The target was a ribonuclease HI family protein from a Nitrososphaeria archaeon.

Target sequence: MQTNHGTQELSEVEIYVDGASRGNPGPAGIGVVLKFDSKTICFKKFIGNKTNNEAEYLALLEGLKLAIGINAKKVKVFSDSELIIKQLKGEFSVKETRLSKLYSKVKELERLLNIEYFYIPRESNKLADELANEAIDEGR

Starting minibinder sequence: NPPFRALFPPSDRIRIEGPEAALADARRALERSEDRDPEYRRMAEDLLARVERALERGDSRVEMPPSYLDLLVQ

This is the structural model for those sequences.
Amino acid sequence: MQTNHGTQELSEVEIYVDGASRGNPGPAGIGVVLKFDSKTICFKKFIGNKTNNEAEYLALLEGLKLAIGINAKKVKVFSDSELIIKQLKGEFSVKETRLSKLYSKVKELERLLNIEYFYIPRESNKLADELANEAIDEGR
Amino acid sequence: NPPFRALFPPSDRIRIEGPEAALADARRALERSEDRDPEYRRMAEDLLARVERALERGDSRVEMPPSYLDLLVQ
Repeated sequence: MQTNHGTQELSEVEIYVDGASRGNPGPAGIGVVLKFDSKTICFKKFIGNKTNNEAEYLALLEGLKLAIGINAKKVKVFSDSELIIKQLKGEFSVKETRLSKLYSKVKELERLLNIEYFYIPRESNKLADELANEAIDEGR
Repeated sequence: NPPFRALFPPSDRIRIEGPEAALADARRALERSEDRDPEYRRMAEDLLARVERALERGDSRVEMPPSYLDLLVQ
């Protein structure tokens, strides 16, 4: 990891993302948990009327913006949406127009970051889920 | 990299879990602010004040604008 004579470390950040919607579409929120240097940073936002998949992409977009803002070079993304993970890995196509626009925005940000995408079960994404639901409850 | 201000509206907030995790970084940011523009200094002063206030009150969380993340990075 560390060189013998220098402190050159790859800046690595983990982000956990979740989108929630009360209806499909319905009042929606996003939650993001950013982890680096033993810190846990939480972000939540009410995003108005969105589908669940739109909320999932928006949560990822905001998470990547946080990572860019701190000059992260390598990012591990964790999501409980199998669909968006497979789409972002190129295993599924994105055909719906609104999702395709959000997908394209994520791909633009990928040019600035080295990203790995991981699918995780919902039980492993509880804090991001709580943040997303708090955002809905507070923003309605 | 675009500036944080362009990425997030000023009304957005982040929350750090546990003010102790940010104390050393807040102190370092203030120390480094001597050579920085006045806006950087004001942000560093505000961050340290928020962290110290939370520690004094026993709060488990500290809210701040997203742009303050830059102060938490080495």

Nothing here was measured: the structures were predicted, and each effect on binding was a computational judgment of the modelled interface.

The first trial combined F8Y, E17A and A21R in the starting binder, the initial template. Its loop residue Phe8 lay against target Phe43, Lys65 and Leu66; its strand residue Glu17 paired backbones with target Thr40 and touched Cys42; and its helical Ala21 grazed target Ser38 and Lys39. Predicted binding was greatly reduced. All three new residues made only glancing contacts, and the hydrogen bond to Thr40 was gone. Both loop and strand seemed to have loosened, though no single substitution could be blamed.

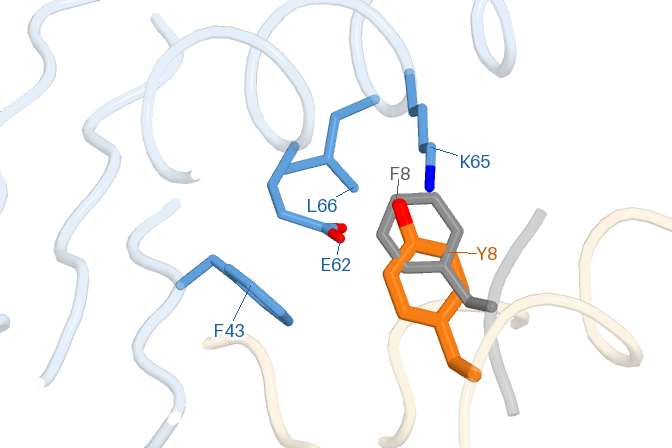
F8Y, with the old side chain in gray, the new one in orange, and target Phe43, Glu62, Lys65 and Leu66 in blue. These views use one predicted model apiece and draw its polar contacts as dashes; the text follows the consensus of the predictions, so the two can differ.

Next came N1M, R13F and D25E. In the binder, Asn1 rested on target Ile68, Arg13 brushed target Phe43, and Asp25, in the first helix, formed a salt bridge with target Lys39. The set was computed to be strongly unfavorable. Met1 reached target Leu112 as well as Ile68, Phe13 stayed marginal, and Glu25 kept the salt bridge, so the contacts did not explain the loss.

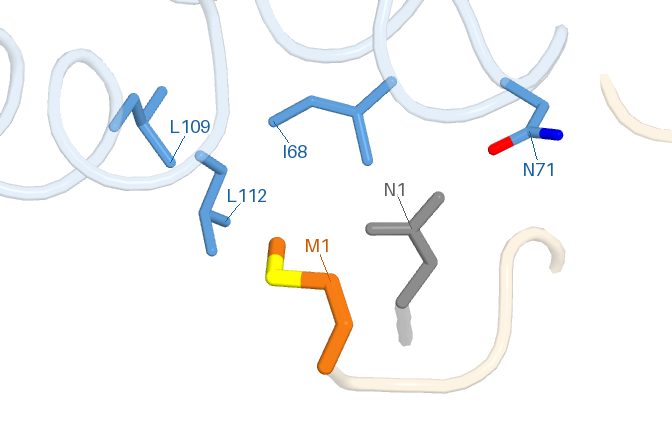
N1M beside target Ile68, Asn71, Leu109 and Leu112.

F8P alone replaced the binder ring that sat on target Phe43, Lys65 and Leu66. This sharply reduced predicted binding. Pro8 found no lasting contact, the binder shifted, its Phe4 left target Leu66 and Gly69, and its Asp12 lost a salt bridge to target Lys45. The ring probably anchored the loop, a job for which the small, backbone-restricting proline was poorly suited.

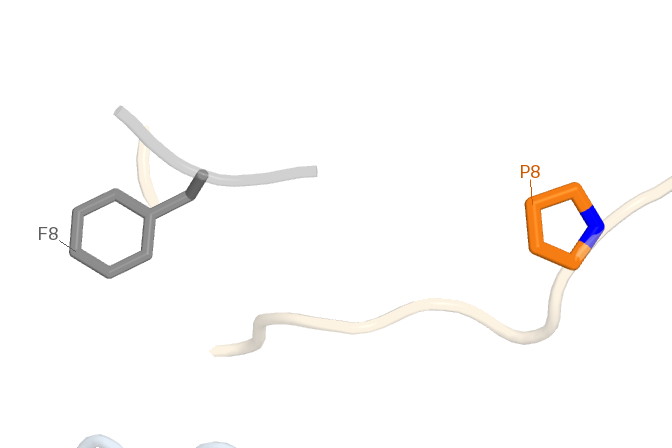
F8P, with the old binder superimposed on the new pose.

E34R reversed a charge in the binder's first helix, at a position with no stable target contact. Predicted binding was essentially unchanged, and the template was retained. Arg34 also stayed clear of the target, which probably explained the tolerance, although binder Leu7 gained a backbone hydrogen bond to target Lys65.

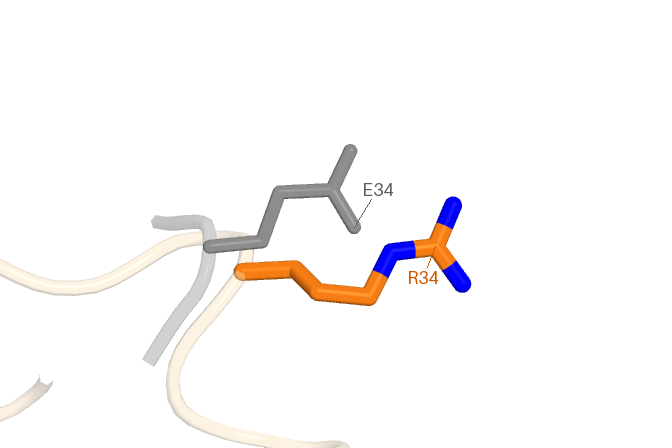
E34R, with no target residue near enough to show.

With F8W, a larger aromatic took the place of binder Phe8 and its contacts with target Phe43, Lys65 and Leu66. The substitution was computed to be about neutral and was not kept. Trp8 held all three partners, while binder Leu69 and Val73 lost touch with target Phe36, and binder Phe4 traded target Leu66 for Ile68. The site apparently accommodated extra bulk without rewarding it.

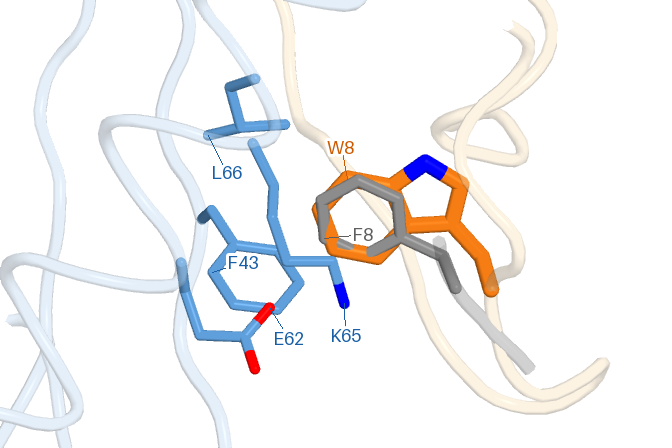
F8W among target Phe43, Glu62, Lys65 and Leu66.

N1Q, F4L and F8P together altered the binder's N-terminal loop, where Asn1 met target Ile68, Phe4 covered target Leu66, Gly69 and Ile70, and Phe8 occupied the adjacent patch. Predicted binding was reduced. None of the replacements held on to the target, and binder Asp12 lost target Phe43 and Lys45. The loop seemed to have peeled away, consistent with F8P alone, though the penalty here was smaller.

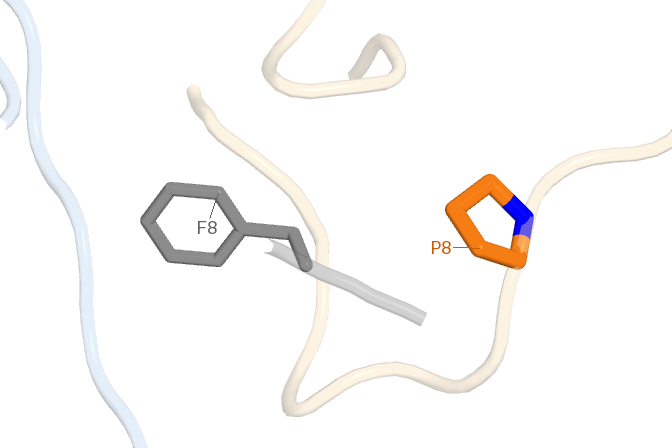
F8P in the triple variant, with the old binder overlaid on the new pose.

The next trial, I16L, reshaped a binder strand residue that leaned on target Ile41. It improved predicted binding, and the variant became the template. Leu16 kept Ile41 as its partner, while binder Asp25 added packing against target Lys39 and binder Asp12 lost its packing against target Lys45. Moving the side-chain branch outward may have let the strand seat more comfortably, but these small contact changes did not establish a cause.

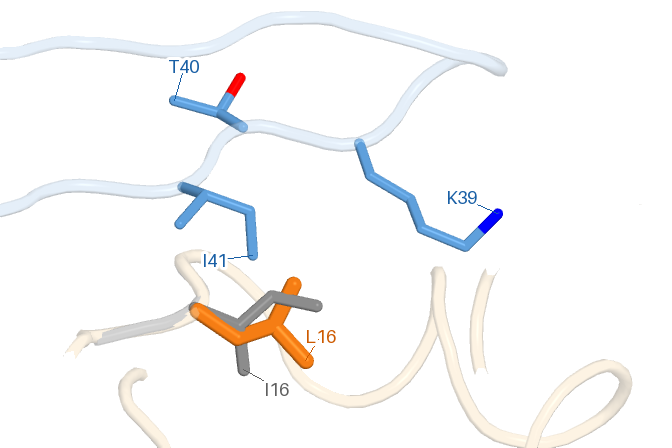
I16L next to target Lys39, Thr40 and Ile41.

N1Q lengthened the binder's first residue, which in this template lay on target Ile68 and hydrogen-bonded to its backbone and to target Asn71. There was no appreciable change in predicted binding, so Asn1 stayed. Gln1 made no persistent contact, suggesting that these bonds at an exposed chain end were worth little.

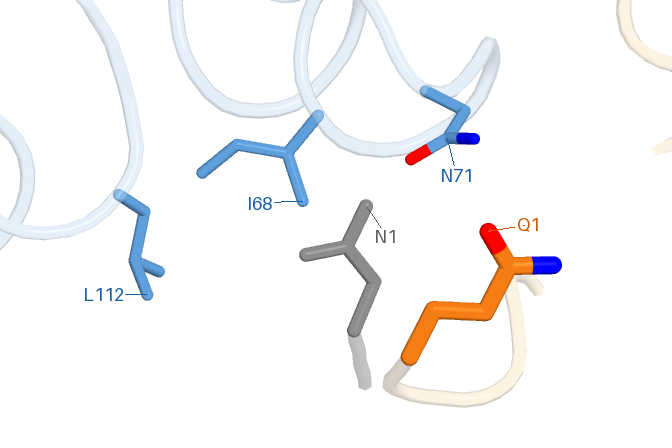
N1Q near target Ile68, Asn71 and Leu112.

E17L put a hydrophobic residue where binder Glu17 shared a backbone hydrogen bond with target Thr40 and lay against Thr40 and Cys42. The computed effect was strongly unfavorable. The binder could no longer be placed reliably, leaving no new contacts to interpret. Since leucine could in principle make the same backbone bond, the glutamate side chain itself seemed to matter, perhaps through its charge near several target lysines.

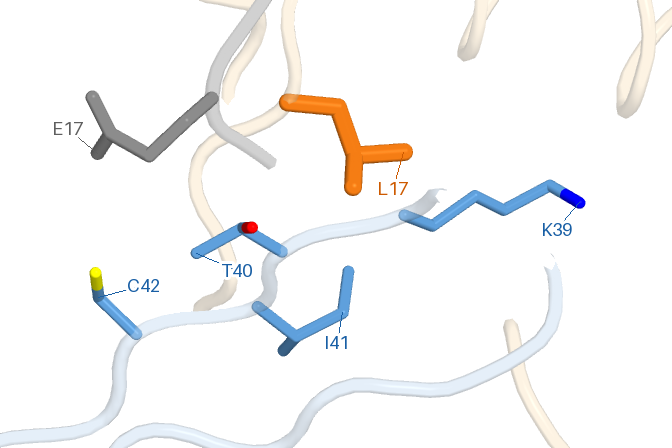
E17L overlaid on the earlier pose, with target Lys39, Thr40, Ile41 and Cys42.

F8Y, E17R and L72K were then tried together. Binder Phe8 contacted target Lys65 and Leu66, Glu17 ran alongside target Thr40 and Cys42, and Leu72, in the third helix, rested on target Lys39. Predicted binding was heavily reduced, and no dependable pose emerged. Two new positive charges near a lysine-rich target strand were a plausible cause, but the three effects could not be separated.

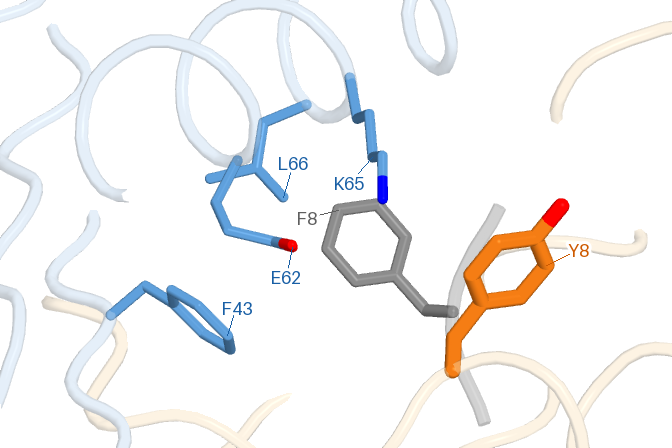
F8Y mapped onto the earlier pose, beside target Phe43, Glu62, Lys65 and Leu66.

L72K by itself changed the binder leucine lying against target Lys39. It was computed to be highly unfavorable. Lys72 did not engage the target, the pose moved, binder Leu16 left target Ile41, and binder Arg15 lost its salt bridge to target Glu134. Leucine had probably suited the aliphatic stem of Lys39, whereas a second lysine brought like charges together.

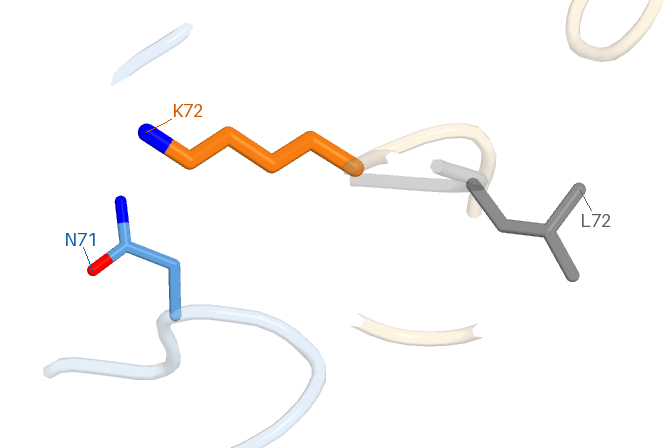
L72K and target Asn71, with the old binder superimposed on the new pose.

The following trial combined P2I, F4L and L55V. Binder Pro2 only skimmed target Ile68, Phe4 sat on target Gly69, and Leu55, in the second helix, had no regular target partner. The combination was computed to be favorable, and all three substitutions joined I16L in the template. Ile2 now packed against Ile68, Leu4 reached target Leu66 as well as Gly69, and Val55 remained out of contact. A closer hydrophobic fit between the loop and the target helix was the likeliest reason, although no substitution was isolated.

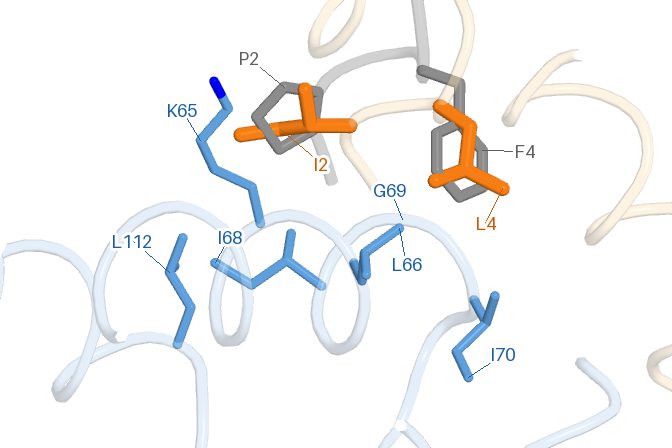
P2I and F4L with target residues including Leu66, Ile68, Gly69 and Ile70.

A22E placed an acid in the binder's first helix, where Ala22 lightly touched target Lys39. Predicted binding was severely reduced, and the binder's placement became uncertain. A nearby lysine was evidently not enough to make an acid welcome. The position may have had room only for a small residue, though there were no contacts to confirm this.

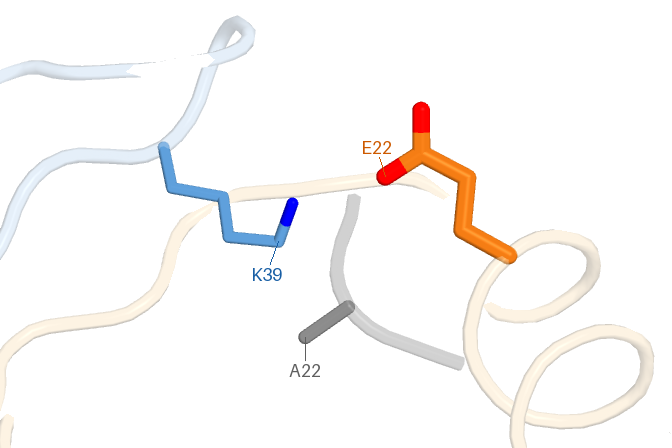
A22E overlaid on the earlier pose, near target Lys39.

E17L, A21N and R36Y came as a set. Binder Glu17 lay on target Thr40 and Cys42, Ala21 grazed target Ser38 and Lys39, and the loop residue Arg36 had no sustained contact. The variant was computed to be much less favorable than the template and had no trustworthy pose. E17L had done as much alone, so little could be learned about its companions.

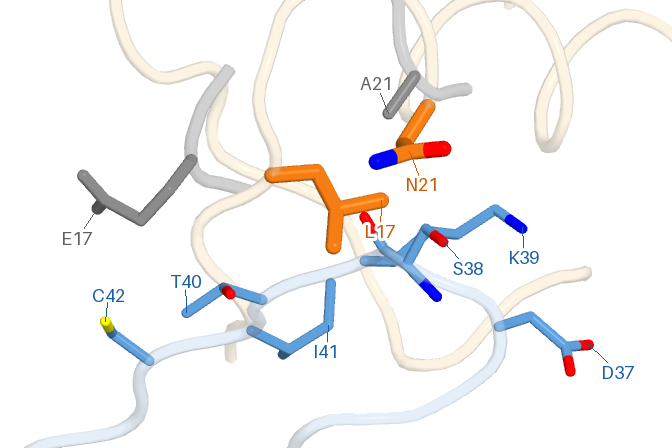
E17L and A21N on the earlier pose, along target Asp37 through Cys42.

Another trial joined A6E, L16I and E17L. Binder Ala6 had no consistent target partner, Leu16 leaned on target Ile41, and Glu17 paired with target Thr40. A large reduction in predicted binding followed, without a reliable pose. The loss of Glu17 could have sufficed, and undoing I16L may have added to it.

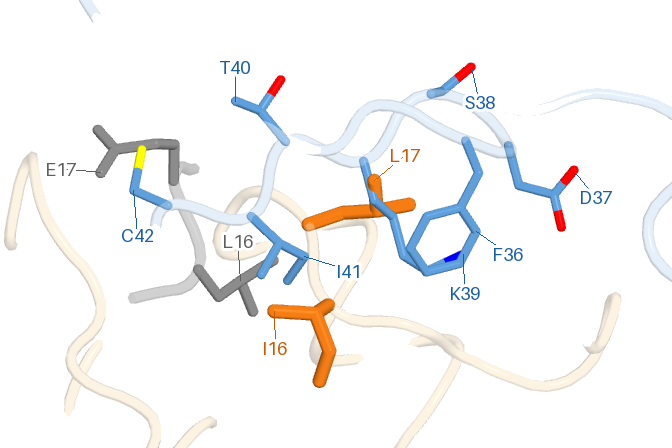
E17L and L16I on the earlier pose, along target Phe36 through Cys42.

L7R changed a binder loop residue that both packed against target Lys65 and made a backbone hydrogen bond to it. The substitution was computed to be unfavorable. Arg7 preserved the hydrogen bond but lost the packing; binder Leu4 also left target Leu66, and the bridge from binder Arg15 to target Glu134 disappeared. As at binder position 72, a target lysine seemed to prefer a nonpolar neighbor to a positive one.

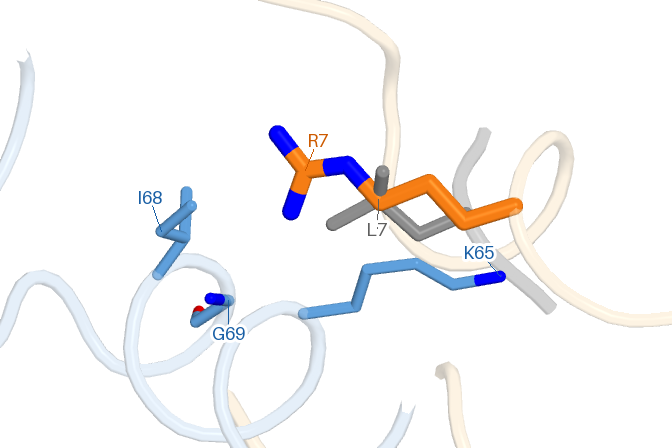
L7R beside target Lys65, Ile68 and Gly69.

F8W, D12G and L16K spanned the binder's loop and strand. Phe8 sat on target Phe43, Lys65 and Leu66, Asp12 touched target Phe43 and bridged to Lys45, and Leu16 covered target Ile41. Together they greatly reduced predicted binding, and the pose was unresolved. Because F8W had been tolerated in an earlier template, suspicion fell on removing the salt bridge or setting a charge against Ile41.

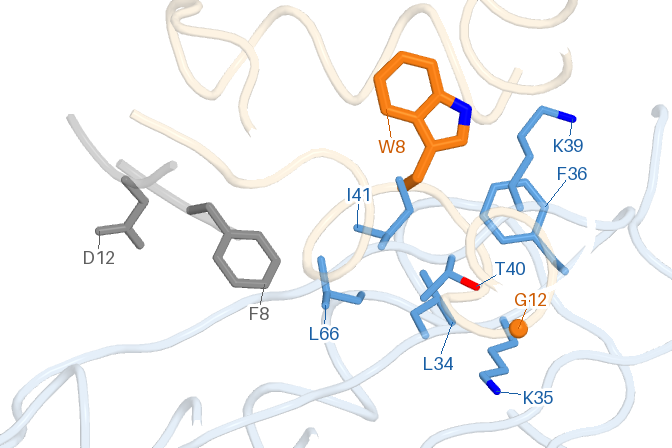
F8W and D12G on the earlier pose, with target residues including Leu34, Phe36, Ile41 and Leu66.

E17L was also tried alone in the current template, where binder Glu17 still met target Thr40 and Cys42. Once more it was computed to be strongly unfavorable, with no credible placement. The remodelled N-terminal loop apparently could not make up for the missing glutamate.

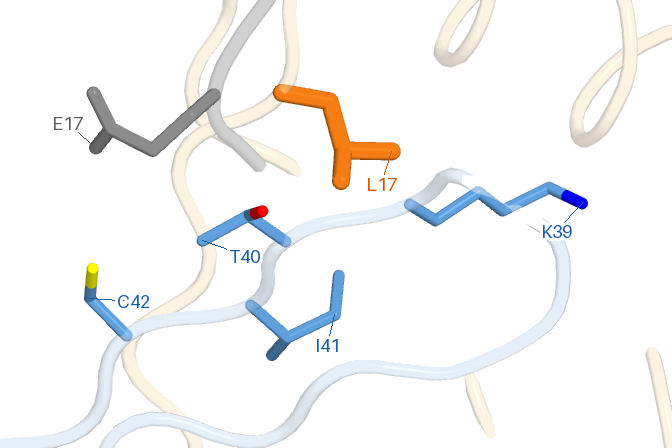
E17L superimposed on the earlier pose, beside target Lys39 through Cys42.

The best design carried P2I, F4L, I16L and L55V. Its predicted binding was greatly improved over the start, and its interface was modelled with confidence.

Final sequence: NIPLRALFPPSDRIRLEGPEAALADARRALERSEDRDPEYRRMAEDLLARVERAVERGDSRVEMPPSYLDLLVQ

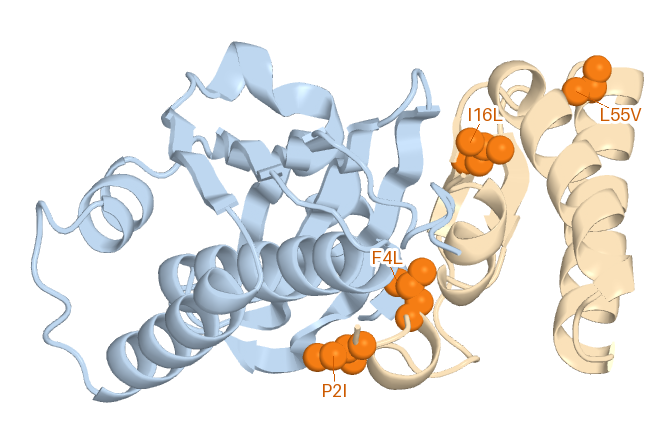
The final complex, with the target in pale blue, the binder in pale orange, and side chains that differ from the start as orange spheres.

Overall, the predictions favored a binder strand paired with the target's strand, through backbone hydrogen bonds from binder Arg15 and Glu17 to target Cys42 and Thr40, respectively. Binder Ile14 and Leu16 covered target Ile41, with leucine preferred to isoleucine at 16. Salt bridges flanked this pairing, from binder Asp12, Arg15 and Asp25 to target Lys45, Glu134 and Lys39, in that order.

Against the target helix, the predictions favored a hydrophobic binder loop: phenylalanine or tryptophan at 8, leucine at 7, and isoleucine and leucine at 2 and 4, a pair supported only in combination with each other and L55V. Binder Leu69 and Val73 covered target Phe36 and Ile70, while binder Leu72 lay along target Lys39. The binder changes to avoid, by these predictions, were proline at 8, glutamate in place of the small Ala22, positive charges at 7 and 72 facing target lysines, and replacement of Glu17, since every variant lacking it had much lower predicted binding.